The target is the SEA domain of human transmembrane protease serine 11A.

Target sequence: KKEYYHGSFKILDPQINNNFGQSNTYQLKDLRETTENLVDEIFIDSAWKKNYIKNQVVRLTPEEDGVKVDVIMVFQFPSTEQRAVREKKIQSILNQKIRNLRALPINASSVQVNAMSS

Starting nanobody, numbered sequentially along the chain: QVQLVESGGGLVQAGGSLRLSCAASGFTFSSYGMAWFRRAPGKEREFVAAIFSPFGITYYTDSVKGRFTISRDHAKNTVSLQMNSLRPEDTAVYYCARLRLLSTTESEEDVAYWGQGTRVTVSA

Predicted starting complex, target first:
Amino acid sequence: KKEYYHGSFKILDPQINNNFGQSNTYQLKDLRETTENLVDEIFIDSAWKKNYIKNQVVRLTPEEDGVKVDVIMVFQFPSTEQRAVREKKIQSILNQKIRNLRALPINASSVQVNAMSS
Amino acid sequence: QVQLVESGGGLVQAGGSLRLSCAASGFTFSSYGMAWFRRAPGKEREFVAAIFSPFGITYYTDSVKGRFTISRDHAKNTVSLQMNSLRPEDTAVYYCARLRLLSTTESEEDVAYWGQGTRVTVSA
């Protein structure tokens, strides 16, 4: 059974106005791809490697001092009866893996995960 | 497949300069951090410099700060290391590396792929 989860978090970028005031289309593409690859690595490096299918960044929103990411994460489990527990576990995995990353400075306290309707 | 091919090594006198290049292929270059490591004769491989996408944040080991500059060219999928004011203790094989996105340190365990290496010899 495929289960879909919405996640959000903030990537810190103190030069946000400069980055989004230039040729932003290809910079957004690079950030999107890096973020999608990072989320892949997070779950492939976790106990849920076999359950993880894919993710897609669906929105990047400029804010003060950074970019808010909205991502859809897709997992496969035998049944849906434990979705509330899985929601919390996905959040815990994200919180653990994003601390002190060199590639993308993410505000760890900004991570939110919600199960989506099928 | 991921390929990292270094070039630019050679023999140079102390105080001189060299520029190393690493041609990268087989992955989305703009999505990953790249690094240079080196292995001096009889020593373990050590971190030299790293540059991370997409923001271009750089890190250097203390012994090369102010002398070495890492840079990258997204159009050519290359990462370079400009080495100035070279000293005999910089003599080593220099390796290009692609870092894991989960990298939190500048150690070999954060390296996903290695190049073959290019030799730099700095004579007194």
């Amino acid at each position: 059974k495929k289960e879909y989860y919405h996640g959000s978090f903030k990537i810190l970028d103190p030069q946000i106005n400069n980055n989004f005031g230039q040729s932003n289309t290809y910079q957004l593409k690079d950030l999107r791809e890096t973020t999608e690859n990072l989320v892949d690595e997070i779950f492939i490096d976790s106990a849920w490697k076999k359950n993880y299918i894919k993710n897609q960044v669906v929105r990047l929103t400029p804010e003060e001092d950074g970019v808010k990411v909205d991502v859809i994460m897709v997992f496969q489990f035998p049944s849906t009866e434990q979705r509330a527990v899985r929601e919390k576990k996905i959040q815990s995995i994200l919180n653990q893996k994003i601390r002190n990353l060199r590639a993308l400075p993410i505000n760890a306290s900004s991570v939110q995960v919600n199960a989506m309707s099928s | 497949q991921v390929q990292l091919v270094e070039s630019g090594g050679g023999l140079v006198q102390a105080g001189g300069s060299l520029r190393l290049s690493c041609a990268a292929s087989g992955f989305t270059f703009s999505s990953y951090g790249m690094a240079w490591f080196r292995r001096a004769p009889g020593k373990e491989r050590e971190f030299v410099a790293a540059i991370f996408s997409p923001f271009g944040i750089t890190y250097y080991t203390d012994s090369v700060k102010g002398r070495f500059t890492i840079s990258r060219d997204h159009a050519k999928n290359t990462v370079s290391l400009q080495m100035n004011s070279l000293r005999p203790e910089d003599t080593a094989v220099y390796y290009c590396a692609r870092l894991r996105l989960l990298s939190t340190t500048e150690s070999e365990e954060d390296v996903a792929y290695w190049g073959q290496g290019t030799r730099v010899t700095v004579s007194a």

All structures and outcomes described here come from computational prediction, and none has been measured in an assay.

The first candidate carries Tyr59Glu in CDR2, and computed binding goes down. Tyr59 rests against target Arg102, and the glutamate keeps that contact while adding a salt bridge. The charge pair apparently does not make up for the aromatic ring, which offers a broad surface to the arginine. The starting design remains the running best.

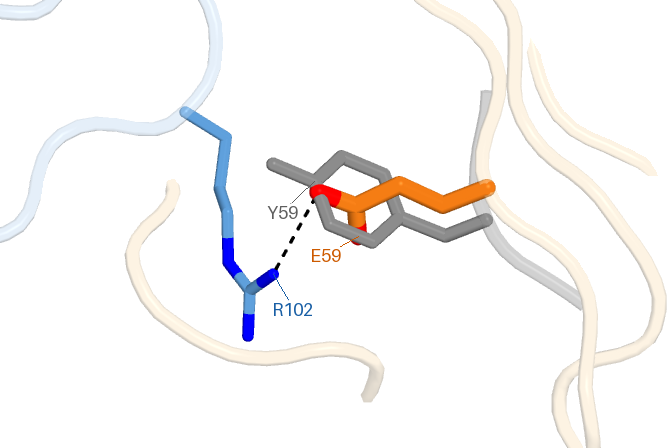
Tyr59Glu beside target Arg102, with the old side chain in gray, the new one in orange and the target in blue. Throughout, dashed lines are the polar contacts of just the one model drawn; a bond that most other predictions lack is treated as absent in the text.

Combining Ser30Asn, Ser31Asp and Ser53Phe is predicted to be deleterious. In CDR1, position 30 trades a hydrogen bond with target Asp30 for one with Tyr26. The new Asp31 hydrogen-bonds to target Asn37 but brings its negative charge close to Glu33, while Phe53 in CDR2 only grazes the target, as the serine does. Repulsion from the acidic helix is a plausible cause, though it is not tested alone.

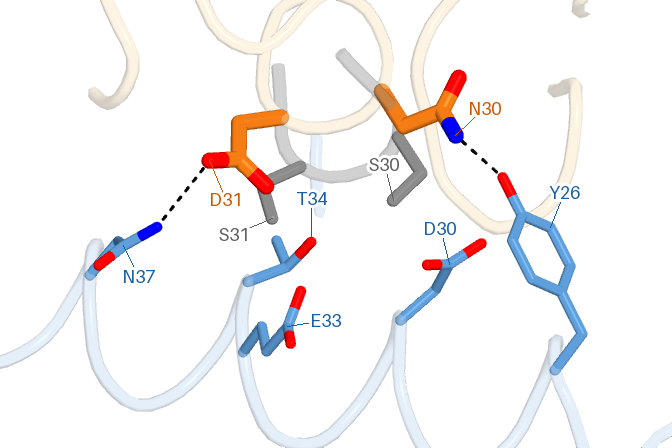
Ser31Asp and Ser30Asn with target Tyr26, Asp30, Glu33, Thr34 and Asn37.

With Ser31Ile and Thr105Gly, predicted affinity is essentially unchanged. Ser31 only brushes the target helix, whereas isoleucine lies against its Glu33 and Thr34 and makes a backbone hydrogen bond to the latter. In CDR3, Gly105 gives up a marginal contact with target Arg102, and binder Leu101 no longer packs against target Glu41. Gains and losses may cancel, and neither substitution is kept.

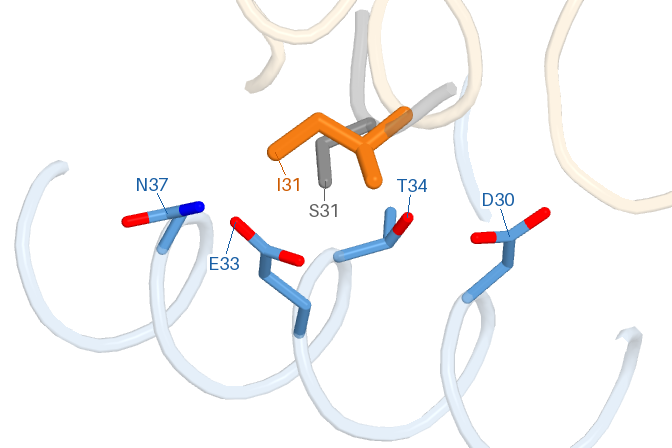
Ser31Ile with target Asp30, Glu33, Thr34 and Asn37.

The pair Ser53Leu and Leu101Ile is predicted to be neutral. Binder position 53 stays at the edge of the interface despite its larger side chain. In CDR3, isoleucine covers target Asn37, Leu38 and Glu41 as leucine does, although the backbone hydrogen bond to Glu41 is lost. A hydrophobic residue of equal size seems acceptable here, and the running best stands.

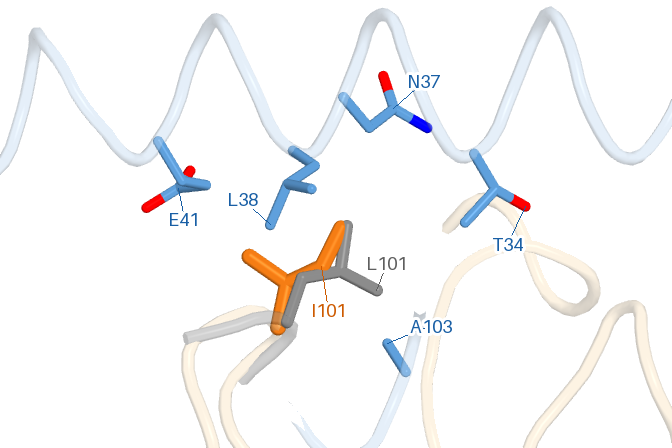
Leu101Ile with target Thr34, Asn37, Leu38, Glu41 and Ala103.

Phe52Val together with Leu101Met leaves computed binding about level. In CDR2, valine keeps the phenylalanine's contact with target Ala103 but does not reach Arg102. Methionine preserves the leucine's packing along the target helix and extends it to Thr34. Each change may be tolerated, or one may offset the other, and neither is carried forward.

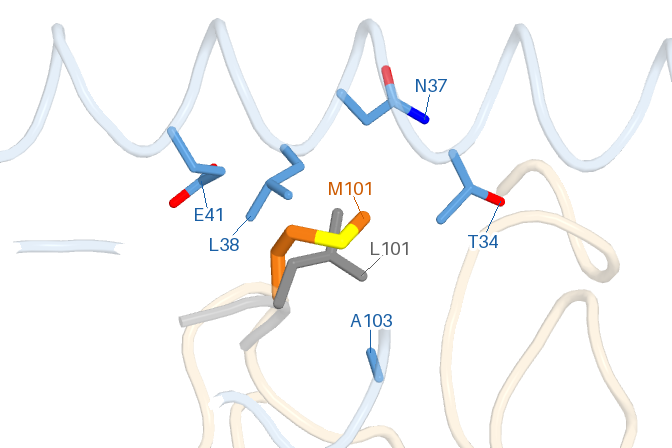
Leu101Met among target Thr34, Asn37, Leu38, Glu41 and Ala103.

When CDR3 receives Arg100Lys and Leu102Thr, predicted affinity increases. The arginine's salt bridge with target Asp45 disappears, leaving a lysine that scarcely reaches Glu41. Threonine retains the leucine's contacts with target Glu41 and Ile42 but not those with Leu38 and Asp45. These losses do not explain the gain. A small polar residue may suit the acidic surroundings better than leucine, but the two substitutions cannot be separated. This candidate becomes the running best.

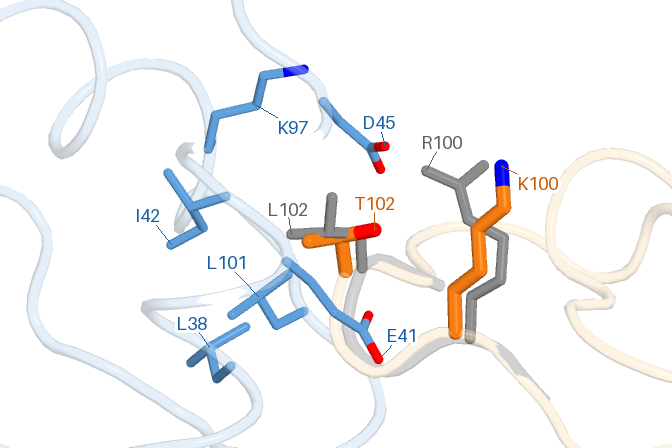
Leu102Thr and Arg100Lys with target Leu38, Glu41, Ile42, Asp45 and Lys97.

Adding Phe55Leu, Ser103Ala and Glu106Phe is predicted to be beneficial. Leu55 in CDR2 stays on the target loop at Leu104 and Pro105, relinquishing Ile11 and Asp13, and binder Ile57 now also meets Pro105. In CDR3, Ala103 preserves the main-chain hydrogen bond with target Arg102, and Phe106 replaces a salt bridge to that arginine with packing. As at binder position 59, the result is consistent with Arg102 preferring a ring to a carboxylate, although no single change can take the credit. All three enter the running best.

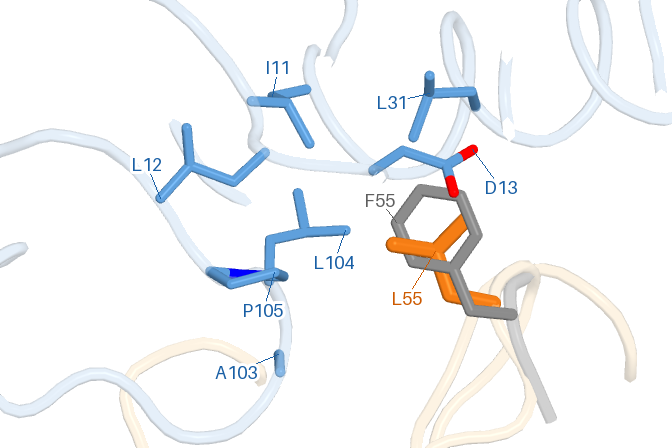
Phe55Leu with target Ile11, Asp13, Leu104 and Pro105.

The candidate bearing Ser31Thr, Phe52Tyr and Phe106Leu shows no appreciable change in predicted affinity. Binder Ser31, which in the running best hydrogen-bonds to target Glu33, gives way to a threonine lying against Asp30, Glu33 and Thr34. Tyrosine and leucine both maintain the packing around target Arg102, suggesting that binder position 106 need not be aromatic. The substitutions are not retained.

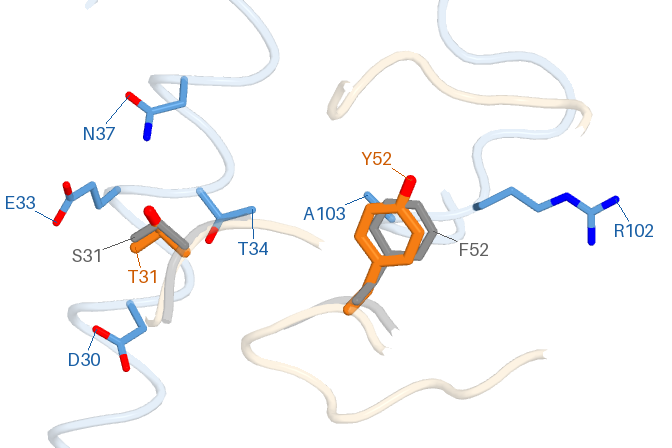
Ser31Thr and Phe52Tyr with target Asp30, Glu33, Thr34, Arg102 and Ala103.

When Ser31Thr is instead joined by Ser53Ala and Ala112Asp, computed binding goes down. The threonine behaves as before, Ala53 remains peripheral, and position 112 in CDR3 has no stable target contact with either side chain. Binder Tyr32 loses its hold on target Asn37, but the contacts offer no clear cause. An indirect effect of the aspartate on loop shape or overall charge is possible.

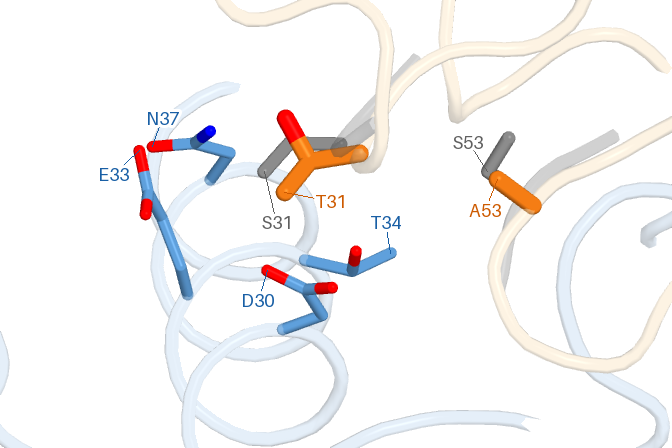
Ser31Thr and Ser53Ala with target Asp30, Glu33, Thr34 and Asn37.

Thr102Arg alone is predicted to be strongly deleterious. The threonine's packing against target Glu41 and Ile42 is lost, and the arginine forms a salt bridge with Asp45 while approaching the positively charged Lys97. In CDR1, Ser31 and Tyr32 also lose their hydrogen bonds to the helix. A long cationic side chain probably suits this site poorly, through repulsion or by shifting the binder.

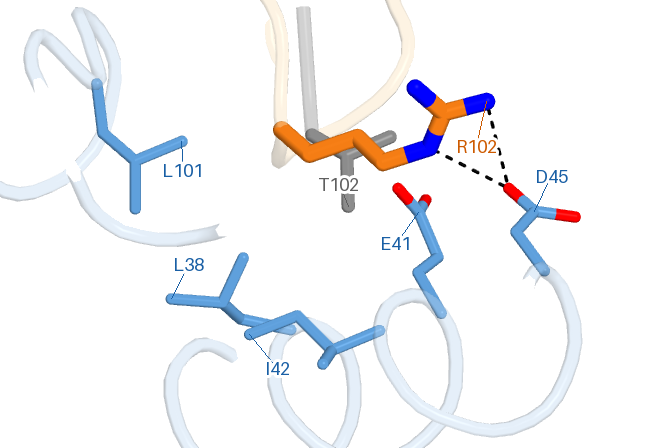
Thr102Arg with target Leu38, Glu41, Ile42, Asp45 and Leu101.

With Leu101Val and Phe106Ile, predicted affinity decreases sharply. Valine still touches target Leu38 and Glu41 but falls short of Thr34 and Asn37, and isoleucine makes only glancing contact with target Arg102. Binder Leu55 and Ile57 also lose contacts with the target loop. Since isoleucine appears tolerated at binder position 101, reduced reach is a likelier problem there than branching, though either substitution could account for the decline.

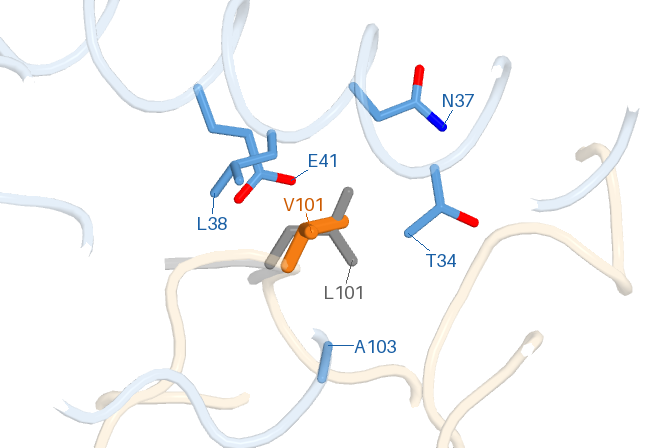
Leu101Val with target Thr34, Asn37, Leu38, Glu41 and Ala103.

The next candidate combines Ser31His, Pro54Tyr and Ala103Trp, and its computed binding goes down. Histidine keeps a hydrogen bond to target Glu33 and adds one to Asn37. In CDR2, tyrosine leaves the proline's contacts with target Asp30 and Thr34 and reaches Ile11, Asp13, Leu104 and Pro105. Trp103 lacks the main-chain hydrogen bond to target Arg102 that both serine and alanine support, so the added bulk may disturb the close approach of the two backbones.

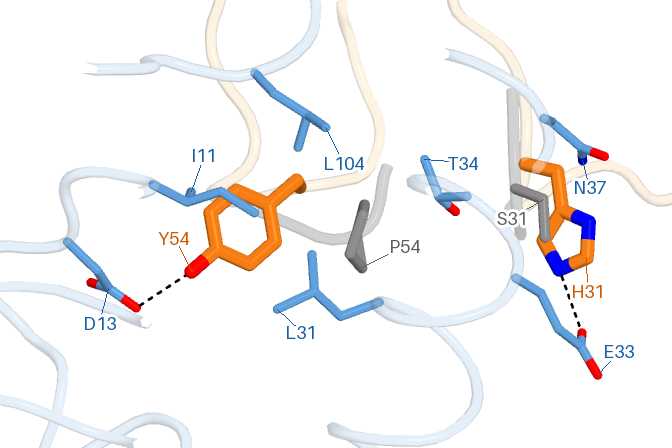
Pro54Tyr and Ser31His with target Ile11, Asp13, Leu31, Glu33, Asn37 and Leu104.

Taken together, Phe52Tyr, Thr105Gly and Phe106Leu are predicted to be neutral. Tyrosine matches the phenylalanine's contacts with target Arg102 and Ala103, and leucine again lies against the arginine. Binder position 105 has little to do with the target as either threonine or glycine. The preserved packing probably explains the tolerance, and the running best is unchanged.

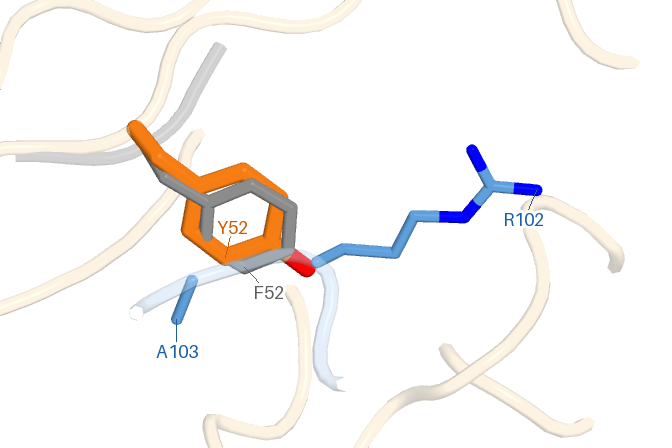
Phe52Tyr beside target Arg102 and Ala103.

With Ser31Ile on its own, computed binding goes up slightly. The serine's hydrogen bond to target Glu33 is exchanged for packing across Asp30, Glu33 and Thr34, while the backbone hydrogen bond to Thr34 persists. Binder Thr102 gains a backbone hydrogen bond to target Glu41, and binder Tyr32 largely withdraws from Asn37. The extra nonpolar surface may help modestly, and the earlier neutral result came in a different background that included Thr105Gly. The substitution joins the running best.

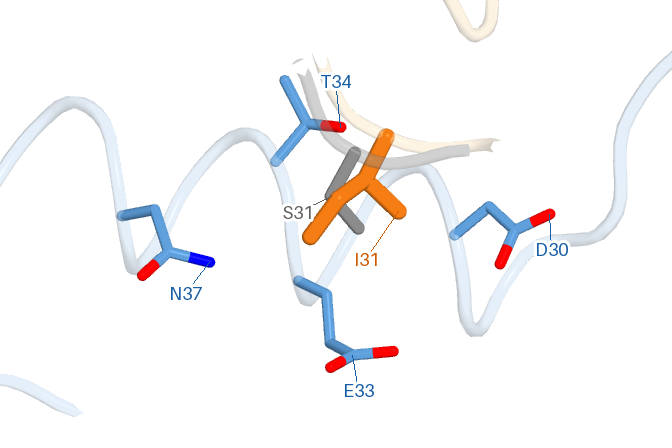
Ser31Ile alongside target Asp30, Glu33, Thr34 and Asn37.

Introducing Tyr32Leu, Phe52Trp and Leu55Tyr makes predicted affinity decrease steeply. In the running best, Tyr32 lightly touches target Asn37, Phe52 covers target Arg102 and Ala103, and Leu55 meets target Tyr26, Leu104 and Pro105. The candidate cannot be placed reliably on the target, so its contacts are unknown. Crowding from two enlarged CDR2 residues is only a conjecture, and the substitutions are discarded.

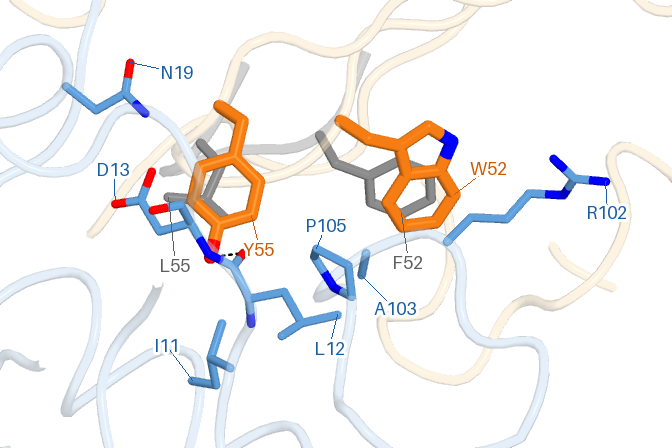
Leu55Tyr and Phe52Trp with target Ile11, Asp13, Arg102, Ala103 and Pro105.

The best design overall carries Ser31Ile, Phe55Leu, Arg100Lys, Leu102Thr, Ser103Ala and Glu106Phe. Its computed binding is far better than that of the starting nanobody, and its interface is modelled with confidence.

Final sequence: QVQLVESGGGLVQAGGSLRLSCAASGFTFSIYGMAWFRRAPGKEREFVAAIFSPLGITYYTDSVKGRFTISRDHAKNTVSLQMNSLRPEDTAVYYCARLKLTATTFSEEDVAYWGQGTRVTVSA

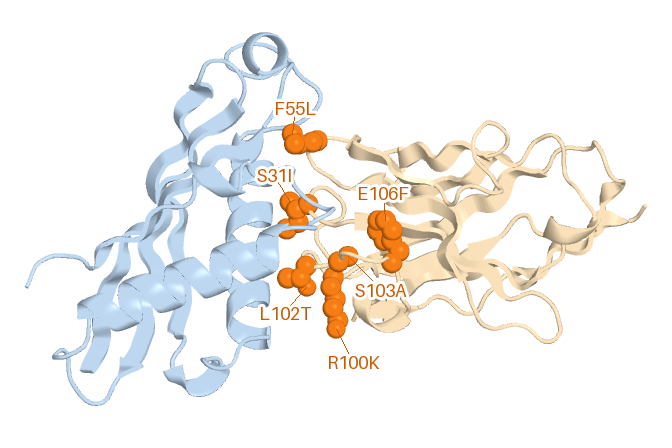
The final complex, with the target in pale blue, the binder in pale orange and the side chains that differ from the start as orange spheres.

The predictions favor a binder that engages both the target loop from Asn100 to Pro105 and the helix from Asp30 to Ile42. On the loop, target Arg102 is surrounded by the binder's Phe52, Tyr59 and Phe106 and held by backbone hydrogen bonds from binder Ala103 and Thr104. Aromatic or sufficiently extended nonpolar side chains appear to suit this site, with tyrosine tolerated at binder position 52 and leucine at 106, while a small residue at 103 preserves the backbone pairing. Binder Leu55 and Ile57 cover the adjoining hydrophobic stretch.

Along the helix, the favored arrangement has proline at binder position 54, a hydrophobic residue of about leucine's size at 101 and a compact threonine at 102, with a slight predicted advantage for isoleucine at 31. The predictions argue against glutamate at binder position 59 and arginine at 102, even though each forms a salt bridge. Less certainly, because the changes come in combination, they also disfavor acidic residues at 31, 106 and 112, valine at 101 with isoleucine at 106, and added bulk in the form of tryptophan at 52 or 103 and tyrosine at 54 or 55.